Student: The target is a bacterial response regulator. Its site is a helical surface with adjoining loops, and the binder is a nanobody, numbered sequentially rather than by an antibody scheme.

Target: MAHILVIDDEPLVRELLKALLESAGHQVTVAADGDAGIAEYRRRPADLVLTDLIMPGKEGIETIRELVQGYPGIKIIAISGGGRLDPHGYLGLAHKLGAARTLAKPFERRELLDTVAELLAE

Starting binder: EVQLVESGGGLVQTGDSLRLSCAASGSVDNIYLMAWFRQAPGKQRELVARVLNDGSTKYADFAKVRFTISRDTAKQTVYLQMSSLRPEDTAVYYCAVADLMYGYWGQGTQVTVSS

Modelled complex:
Amino acid sequence: MAHILVIDDEPLVRELLKALLESAGHQVTVAADGDAGIAEYRRRPADLVLTDLIMPGKEGIETIRELVQGYPGIKIIAISGGGRLDPHGYLGLAHKLGAARTLAKPFERRELLDTVAELLAE
Amino acid sequence: EVQLVESGGGLVQTGDSLRLSCAASGSVDNIYLMAWFRQAPGKQRELVARVLNDGSTKYADFAKVRFTISRDTAKQTVYLQMSSLRPEDTAVYYCAVADLMYGYWGQGTQVTVSS
């Protein structure tokens, strides 16, 4: 059981992800954008960060870069944003910048929970 | 794809009750979460309550005593029973539903509570 920080600009998606991760016994904190997420991590470091790649303000790619630079060994799962963007292209860049795992929408509840468990066990 | 039809808003007096209703249609078999949010003028949209497909609920602190969320899974309809309404409850109330990846929002219904 771990502390997970969820960064997503959509309040409904934050509630969904929080509910899913709490159902697996994790403690969840949330942030509405990359800047808020980085500030929250600094205040209370999480065992794992789950971040959306497409957000207003500081985008998910910039958020990943800053977190990895500031916190070596940080565990990040990047989720591709919705819309027309090529999830493979953005997920590939997130991985190169230091996201340990990537998830492309749509994904199943099991896929999310398994990815979190695998990364936490490393 | 999910479509939401909201009803039940309106103008009421302090102390009154209202029941909001929101019916989901379309690709509704995978809805995991149904919720009500509200947005008062000049404020951010905030969670009022949500209910999961297993029936479990969560309420914002301001809602815990006076509001009740419920879900009719057969009709894919979510309700918000509001009692002892106060002027600070004045807001646009949004129905929201989510499957595992995507969220859907209603158009919002105005609730206005006069002194």
């Amino acid at each position: 059981m771990a502390h997970i920080l969820v960064i997503d600009d959509e309040p409904l998606v934050r509630e969904l992800l929080k509910a899913l991760l709490e159902s697996a016994g994790h403690q969840v904190t949330v942030a509405a954008d990359g800047d808020a997420g980085i500030a929250e991590y600094r205040r209370r470091p999480a065992d794992l960060v789950l971040t959306d790649l497409i957000m207003p303000g500081k985008e998910g790619i910039e958020t990943i870069r800053e977190l990895v630079q500031g916190y070596p060994g940080i565990k990040i799962i990047a989720i591709s944003g919705g819309g027309r963007l090529d999830p493979h292209g953005y997920l590939g860049l997130a991985h190169k910048l230091g996201a340990a795992r990537t998830l492309a929408k749509p994904f199943e509840r099991r896929e999310l929970l398994d990815t979190v468990a695998e990364l936490l066990a490393e | 794809e999910v479509q939401l039809v909201e009803s039940g808003g309106g103008l009421v007096q302090t102390g009154d009750s209202l029941r909001l209703s929101c019916a989901a249609s379309g690709s509704v078999d995978n809805i995991y979460l149904m919720a009500w949010f509200r947005q008062a003028p000049g404020k951010q949209r905030e969670l009022v309550a949500r209910v999961l497909n297993d029936g479990s609920t969560k309420y914002a602190d301001f809602a815990k005593v006076r509001f009740t969320i419920s879900r009719d899974t057969a009709k894919q309809t979510v309700y918000l029973q509001m009692s002892s309404l106060r002027p600070e409850d004045t807001a646009v109330y949004y129905c929201a539903v989510a499957d595992l990846m995507y969220g859907y929002w209603g158009q919002g219904t105005q609730v206005t509570v006069s002194s």

Tutor: Every structure here is computed, so read each effect on binding as a prediction, not a measurement.

Student: The starting binder is our reference until something beats it. In L33I/M101N, the old CDR1 leucine touches target E15 and the CDR3 methionine touches target P106. Does this design bind more tightly?

Tutor: No, about as tightly in the prediction, so the reference stays. I33 additionally reaches target L12 and L16, and N101 hydrogen-bonds to target K105 and F107. The contacts don't explain why these gains bring no benefit.

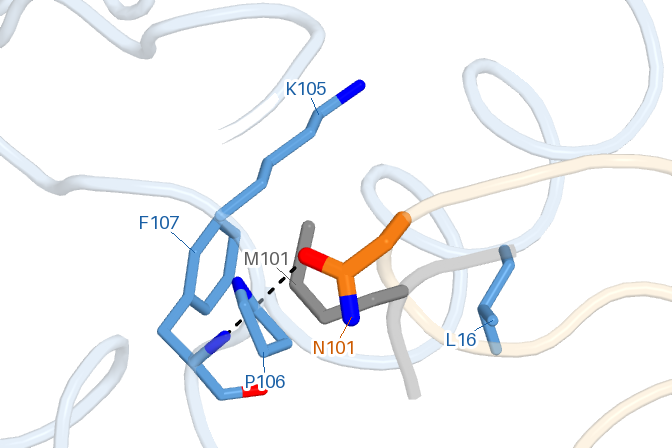
M101N beside target K105, P106 and F107, with the old side chain gray, the new one orange and target residues blue. Each close-up shows one of several predicted models, with close polar atoms joined by dashes; the text counts only contacts that most of the models share.

Student: Binder Y32 rests on target L16 and L20, and binder A98 on target L12 and L16. With Y32F/A98I, does the binder hold on any differently?

Tutor: Yes, it is predicted to lose hold. The new residues keep those partners, but binder L100 loses target L20 and R109. Perhaps the bulkier isoleucine displaces CDR3, though the missing tyrosine hydroxyl could also matter.

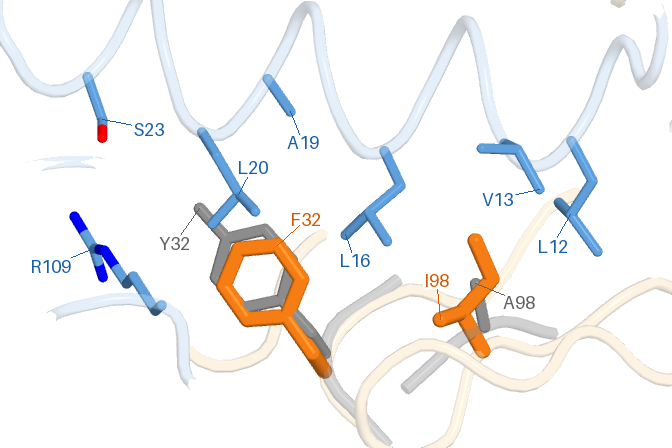
Y32F/A98I near target L12, L16 and L20.

Student: Binder K58 forms a salt bridge with target E15 but sits near positive target K18. Binder M101 and, faintly, Y102 touch target P106. Is K58G/M101S/Y102R enhancing, neutral or detrimental?

Tutor: Neutral for computed affinity. None of the new residues makes firm contact, but binder R50 now meets target E15, and binder L33 meets target L16. Those gains and the relief of charge repulsion may offset the losses.

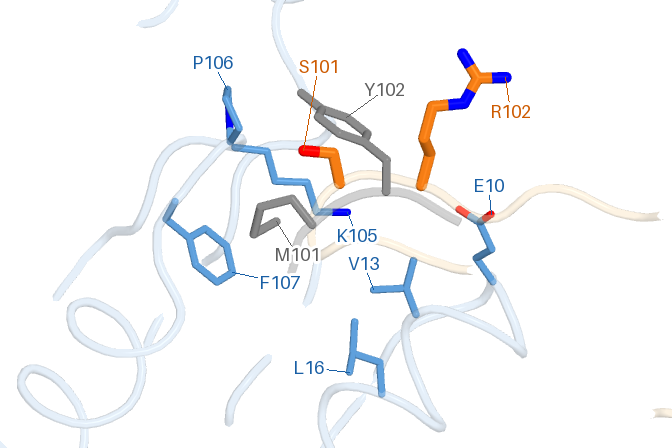
M101S/Y102R near target E10, V13, K105 and P106.

Student: Y32L/N53D/M101S replaces the tyrosine on target L16 and L20, a CDR2 asparagine without a lasting partner, and the methionine on target P106. Does it make a weaker binder?

Tutor: No, a stronger one by prediction, and it becomes the reference. L32 keeps target L16, D53 forms a salt bridge with target R109, and the S101 backbone hydrogen-bonds to target K105. Binder R50 also gains a salt bridge with target E15. Charge pairing around the hydrophobic patch plausibly helps, although no mutation is isolated.

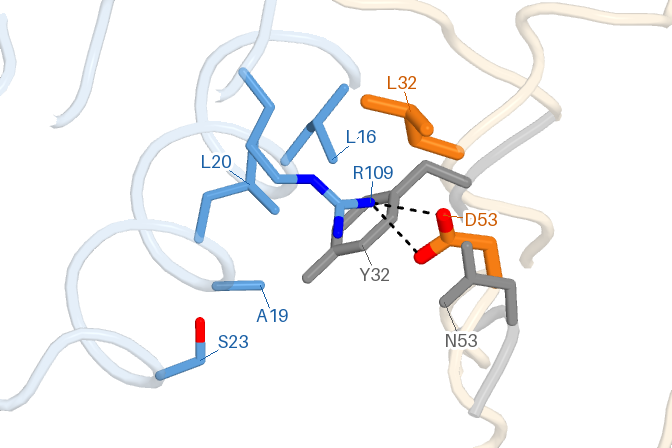
Y32L/N53D near target L16, L20 and R109.

Student: Binder L32 touches target L16, binder L52 touches target A19, and binder D99 grazes target V13 and L16. Does L32V/L52R/D99N undermine what the reference does well?

Tutor: No, it keeps pace in the model and isn't adopted. V32 retains target L16, while R52 and N99 only skim the surface. Binder K58 loses its salt bridge, perhaps balanced by binder L33 and A35 settling against target L12.

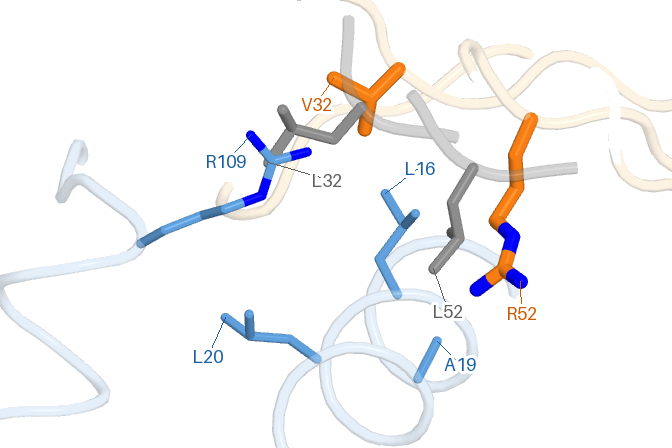
L32V/L52R near target L16 and A19.

Student: L33V/R50N/D99I changes the leucine on target E15 and L16, the arginine paired with E15, and that grazing aspartate. Is it worth synthesizing for tighter binding?

Tutor: No, it is expected to bind far worse. V33 keeps only target L16, N50 hardly reaches target E15, and I99 adds little. The shorter side chains at 33 and 50 probably leave that glutamate poorly covered.

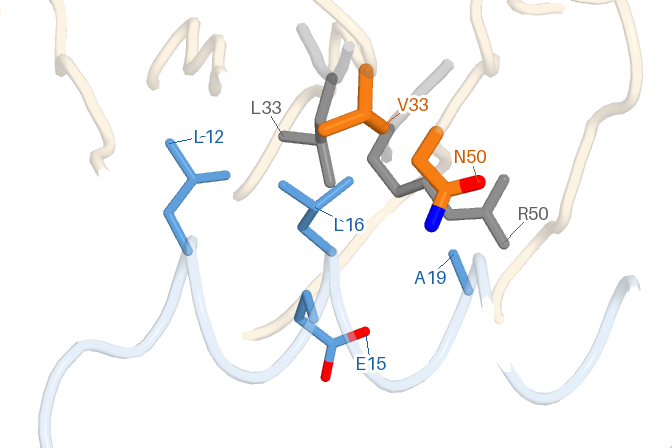
L33V/R50N near target E15 and L16.

Student: Binder L100 lies among target L16, L20, F107, E108 and R109, while binder S101 bonds to target K105. Does L100W/S101W bind more tightly than the reference?

Tutor: No, less tightly in the prediction. W100 reaches target L17 and P106 and hydrogen-bonds to K105 and F107, but leaves E108 and R109. W101 leans on target K105 and P106. The large rings may fit awkwardly, though the contacts alone don't settle it.

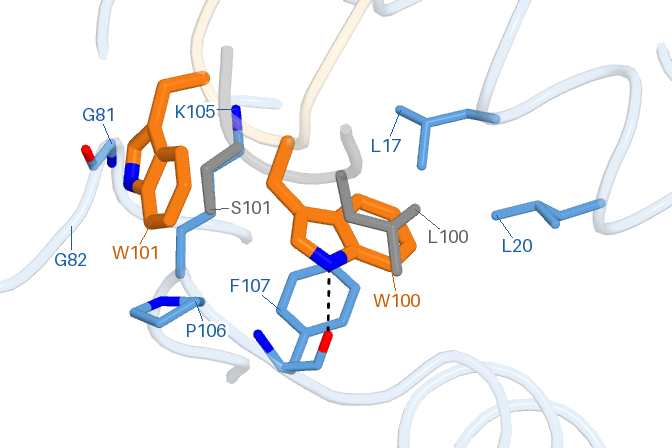
L100W/S101W near target L17, K105, P106 and F107.

Student: Binder L33 still touches target E15 and L16, and binder D99 brushes target V13 and L16. Does swapping in L33I/D99N change the hold?

Tutor: Yes, the modelled hold is better, making this the reference. I33 adds target L12, while N99 stays peripheral. Binder A35 gains target L12 as binder A96 and W105 lose it, and binder F37 gains target P11. Repacking may explain the benefit, but each mutation also appears in an earlier neutral design, so context seems to matter.

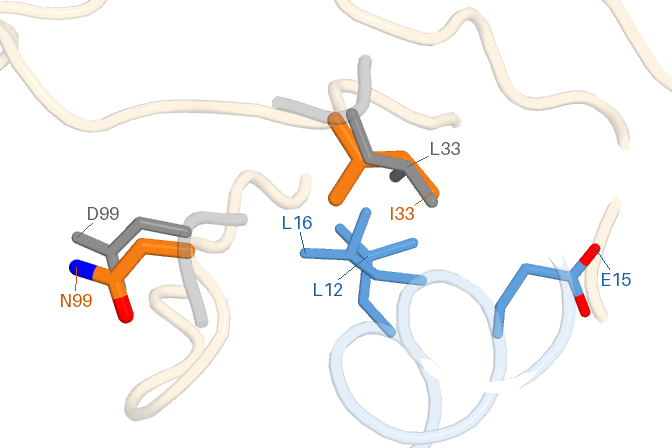
L33I/D99N near target L12, E15 and L16.

Student: Binder L32 touches target L16, binder A98 touches target L12, and binder L100 meets target L16 and F107 through R109. How would you classify L32I/A98Y/L100I?

Tutor: Strongly detrimental to predicted affinity. I32 keeps its partner, Y98 spreads over target L12, V13 and L16, and I100 reaches target L20 and L112. However, binder R50 loses its salt bridge with target E15. The tyrosine may wedge the surfaces apart, but the mutations can't be separated here.

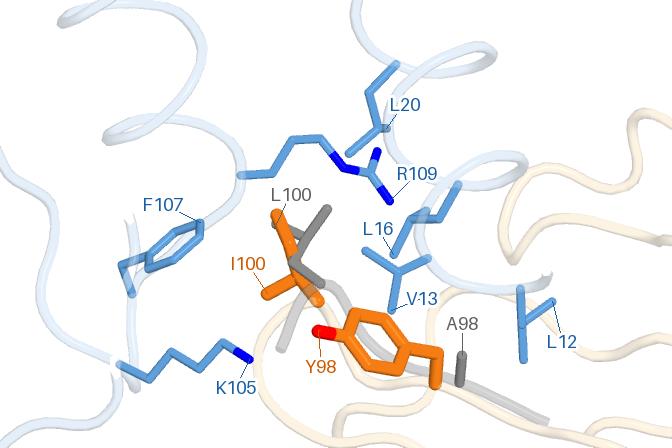
A98Y/L100I near target L12, V13, L16 and F107.

Student: Binder S101 and Y102 both lie against target K105. Does S101A/Y102R undermine the reference?

Tutor: No, computed binding keeps pace, and the reference stands. A101 preserves the backbone hydrogen bond to target K105, which needs no serine hydroxyl. R102 makes only glancing contact, and binder G103 replaces binder W105 in hydrogen-bonding to target E10, possibly an even trade.

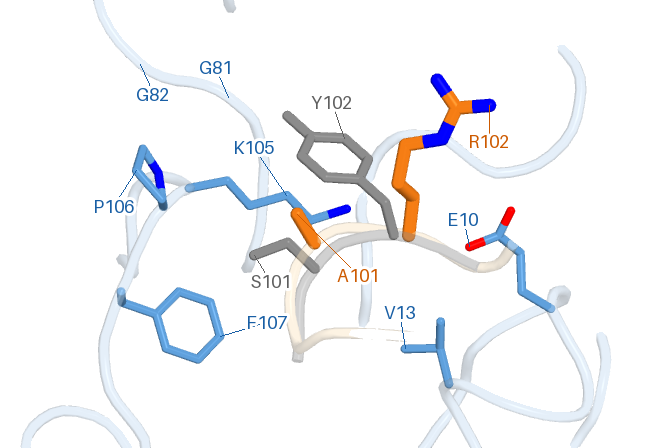
S101A/Y102R near target E10, V13 and K105.

Student: A98W/L100Y/Y102V replaces the alanine on target L12, the leucine between target L16 and F107, and the tyrosine on target K105. Should I make it if I want tighter binding?

Tutor: No, predicted binding is far worse. The model finds no reliable placement for the binder, so its contacts are unknown. Crowding by the large aromatics is only a guess.

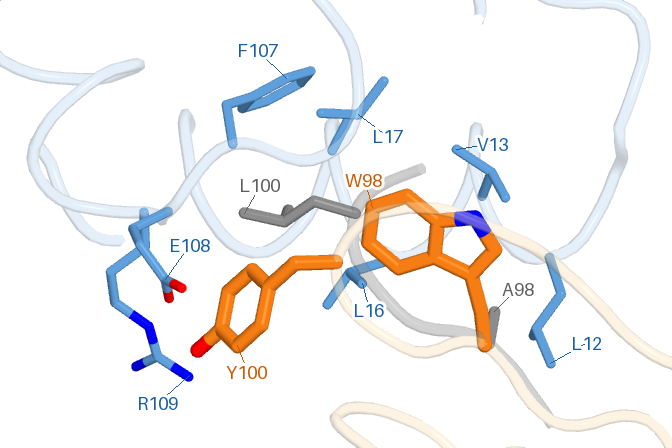
A98W/L100Y laid onto the reference's pose, near target L12, L16 and F107.

Student: Binder I33 touches target L12, E15 and L16, binder A98 touches target L12, and binder G103 scarcely reaches target E10 and V13. Does I33G/A98G/G103A weaken binding?

Tutor: No, it is predicted to strengthen it, so this becomes the reference. The new glycines make little contact, but A103 sits against target E10 and L12. Binder L100 gains target L17, and binder S101 gains target P106 and a hydrogen bond to the F107 backbone. Removing bulk may let CDR3 settle closer, though the added methyl at 103 could contribute too.

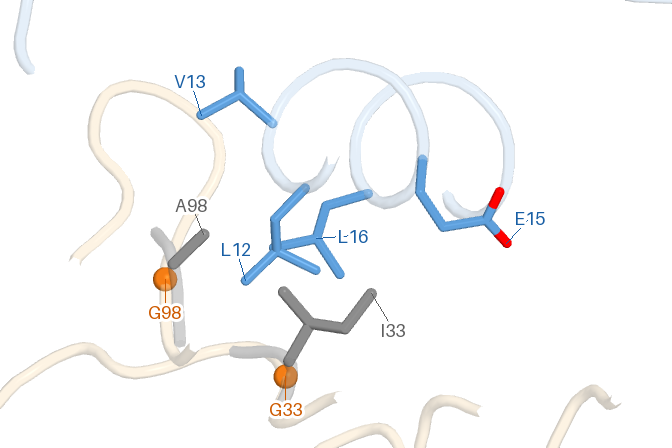
I33G/A98G near target L12, E15 and L16.

Student: Binder L52 now skims target L16 and A19. Binder L100 nestles among target L16, L17, L20, F107 and R109, and binder Y102 touches target K105. Does L52Q/L100V/Y102G bind more tightly?

Tutor: No, far less tightly in the model. Q52 meets target L16, but V100 loses target L16, L20 and R109 while gaining L112, and G102 leaves target K105. Binder R50 also parts from target E15. Valine may be too short to span the patch, and glycine may loosen the loop.

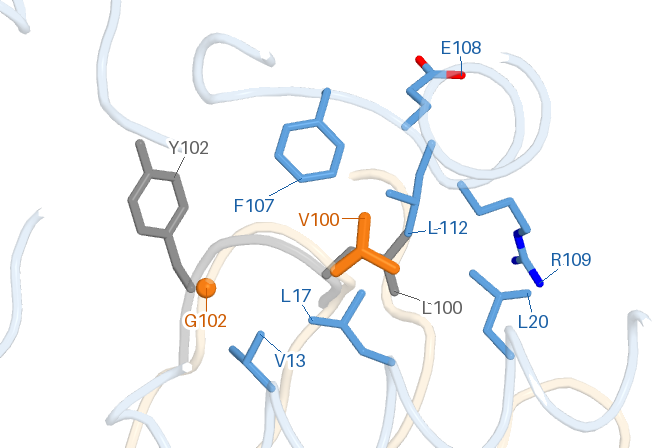
L100V/Y102G near target V13, L17, F107 and L112.

Student: Binder R50 pairs with target E15, binder G98 grazes target L12 and L16, and binder Y102 rests on target K105. Does R50N/G98I/Y102V hold on differently?

Tutor: Yes, its predicted hold is far poorer, with no trustworthy bound arrangement to inspect. Losing the charge pair while crowding the helix would fit earlier designs, but that is inference.

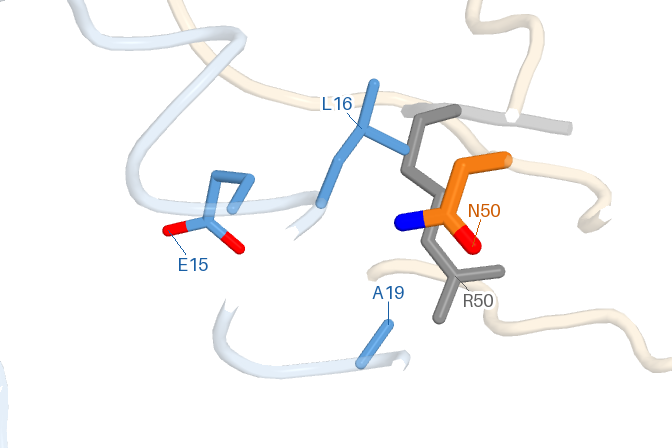
R50N near target E15, L16 and A19.

Student: R50S/G98R changes the same arginine on target E15 and the glycine beside target L12 and L16. Enhancing, neutral or detrimental?

Tutor: Severely detrimental to computed binding, and the docking is again too uncertain to give contacts. Serine probably can't reach the glutamate, while arginine at 98 would bring bulk and charge against hydrophobic leucines.

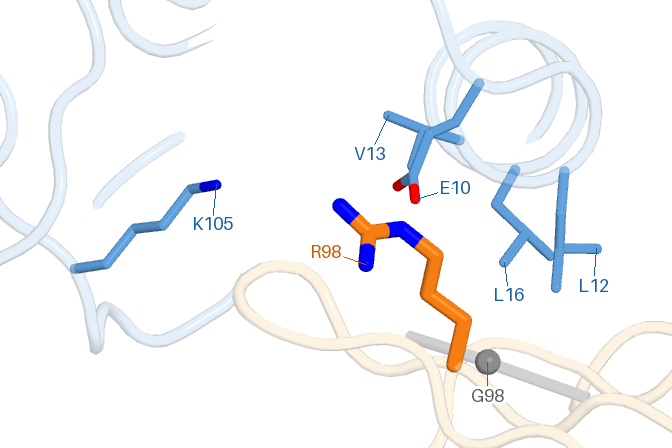
G98R near target L12, V13 and L16.

Student: Binder N99 brushes target V13 and L16, and binder Y102 lies on target K105. Does N99D/Y102F make a weaker binder?

Tutor: No, expected binding is essentially unchanged, and we keep the reference. The contacts persist, suggesting that neither the charge at 99 nor the hydroxyl at 102 matters much here.

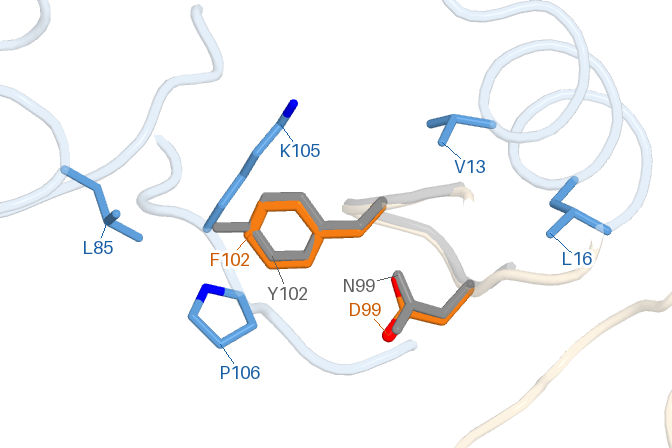
N99D/Y102F near target V13, L16 and K105.

Student: Binder L32 touches target L16, and binder R50 has its salt bridge to target E15. Does L32Q/R50Y undermine the reference?

Tutor: No, it keeps pace in the prediction without replacing it. Q32 shifts to target R109, and Y50 lies against target E15 with no salt bridge. A large side chain covering that glutamate may therefore suffice, unless Q32 is compensating.

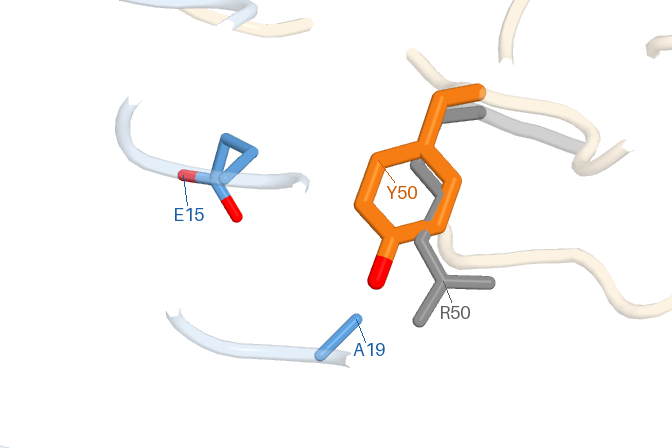
R50Y near target E15 and A19.

Student: Which design is best overall?

Tutor: The one carrying Y32L/L33G/N53D/A98G/D99N/M101S/G103A. It has a confidently modelled interface and is predicted to bind far better than the start.

Its sequence: EVQLVESGGGLVQTGDSLRLSCAASGSVDNILGMAWFRQAPGKQRELVARVLDDGSTKYADFAKVRFTISRDTAKQTVYLQMSSLRPEDTAVYYCAVGNLSYAYWGQGTQVTVSS

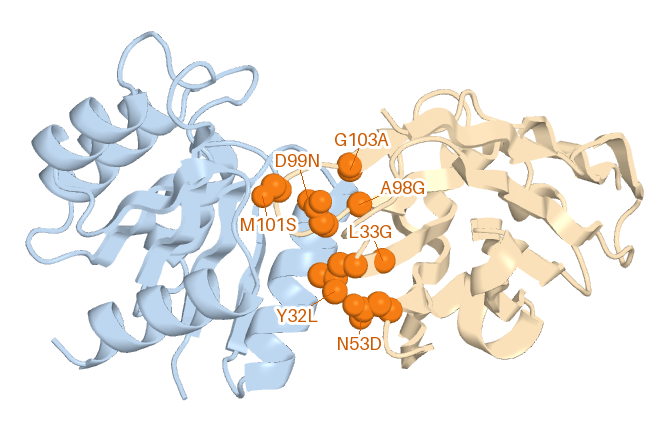
The final complex, with the target pale blue, the binder pale orange and side chains that differ from the start as orange spheres.

Student: What does this target want from a binder?

Tutor: The predictions favor leucine at binder position 100, filling the hydrophobic patch of target L16, L17, L20 and F107, with a small residue at 101 whose backbone bonds to target K105. Around them, they favor complementary charges: binder D53 for target R109, and binder R50 and K58 for target E15, although tyrosine at 50 appears tolerable. They also favor glycines at binder 33 and 98 together with alanine at 103, while binder framework residues F37 and W105 cover target E10 through L12. Binder positions 32, 99 and 102 seem more forgiving.

The predictions disfavor bulk at binder 98, short polar residues at 50, and aromatic or beta-branched replacements at 100. Since every design combines mutations, these are recurring patterns rather than isolated effects.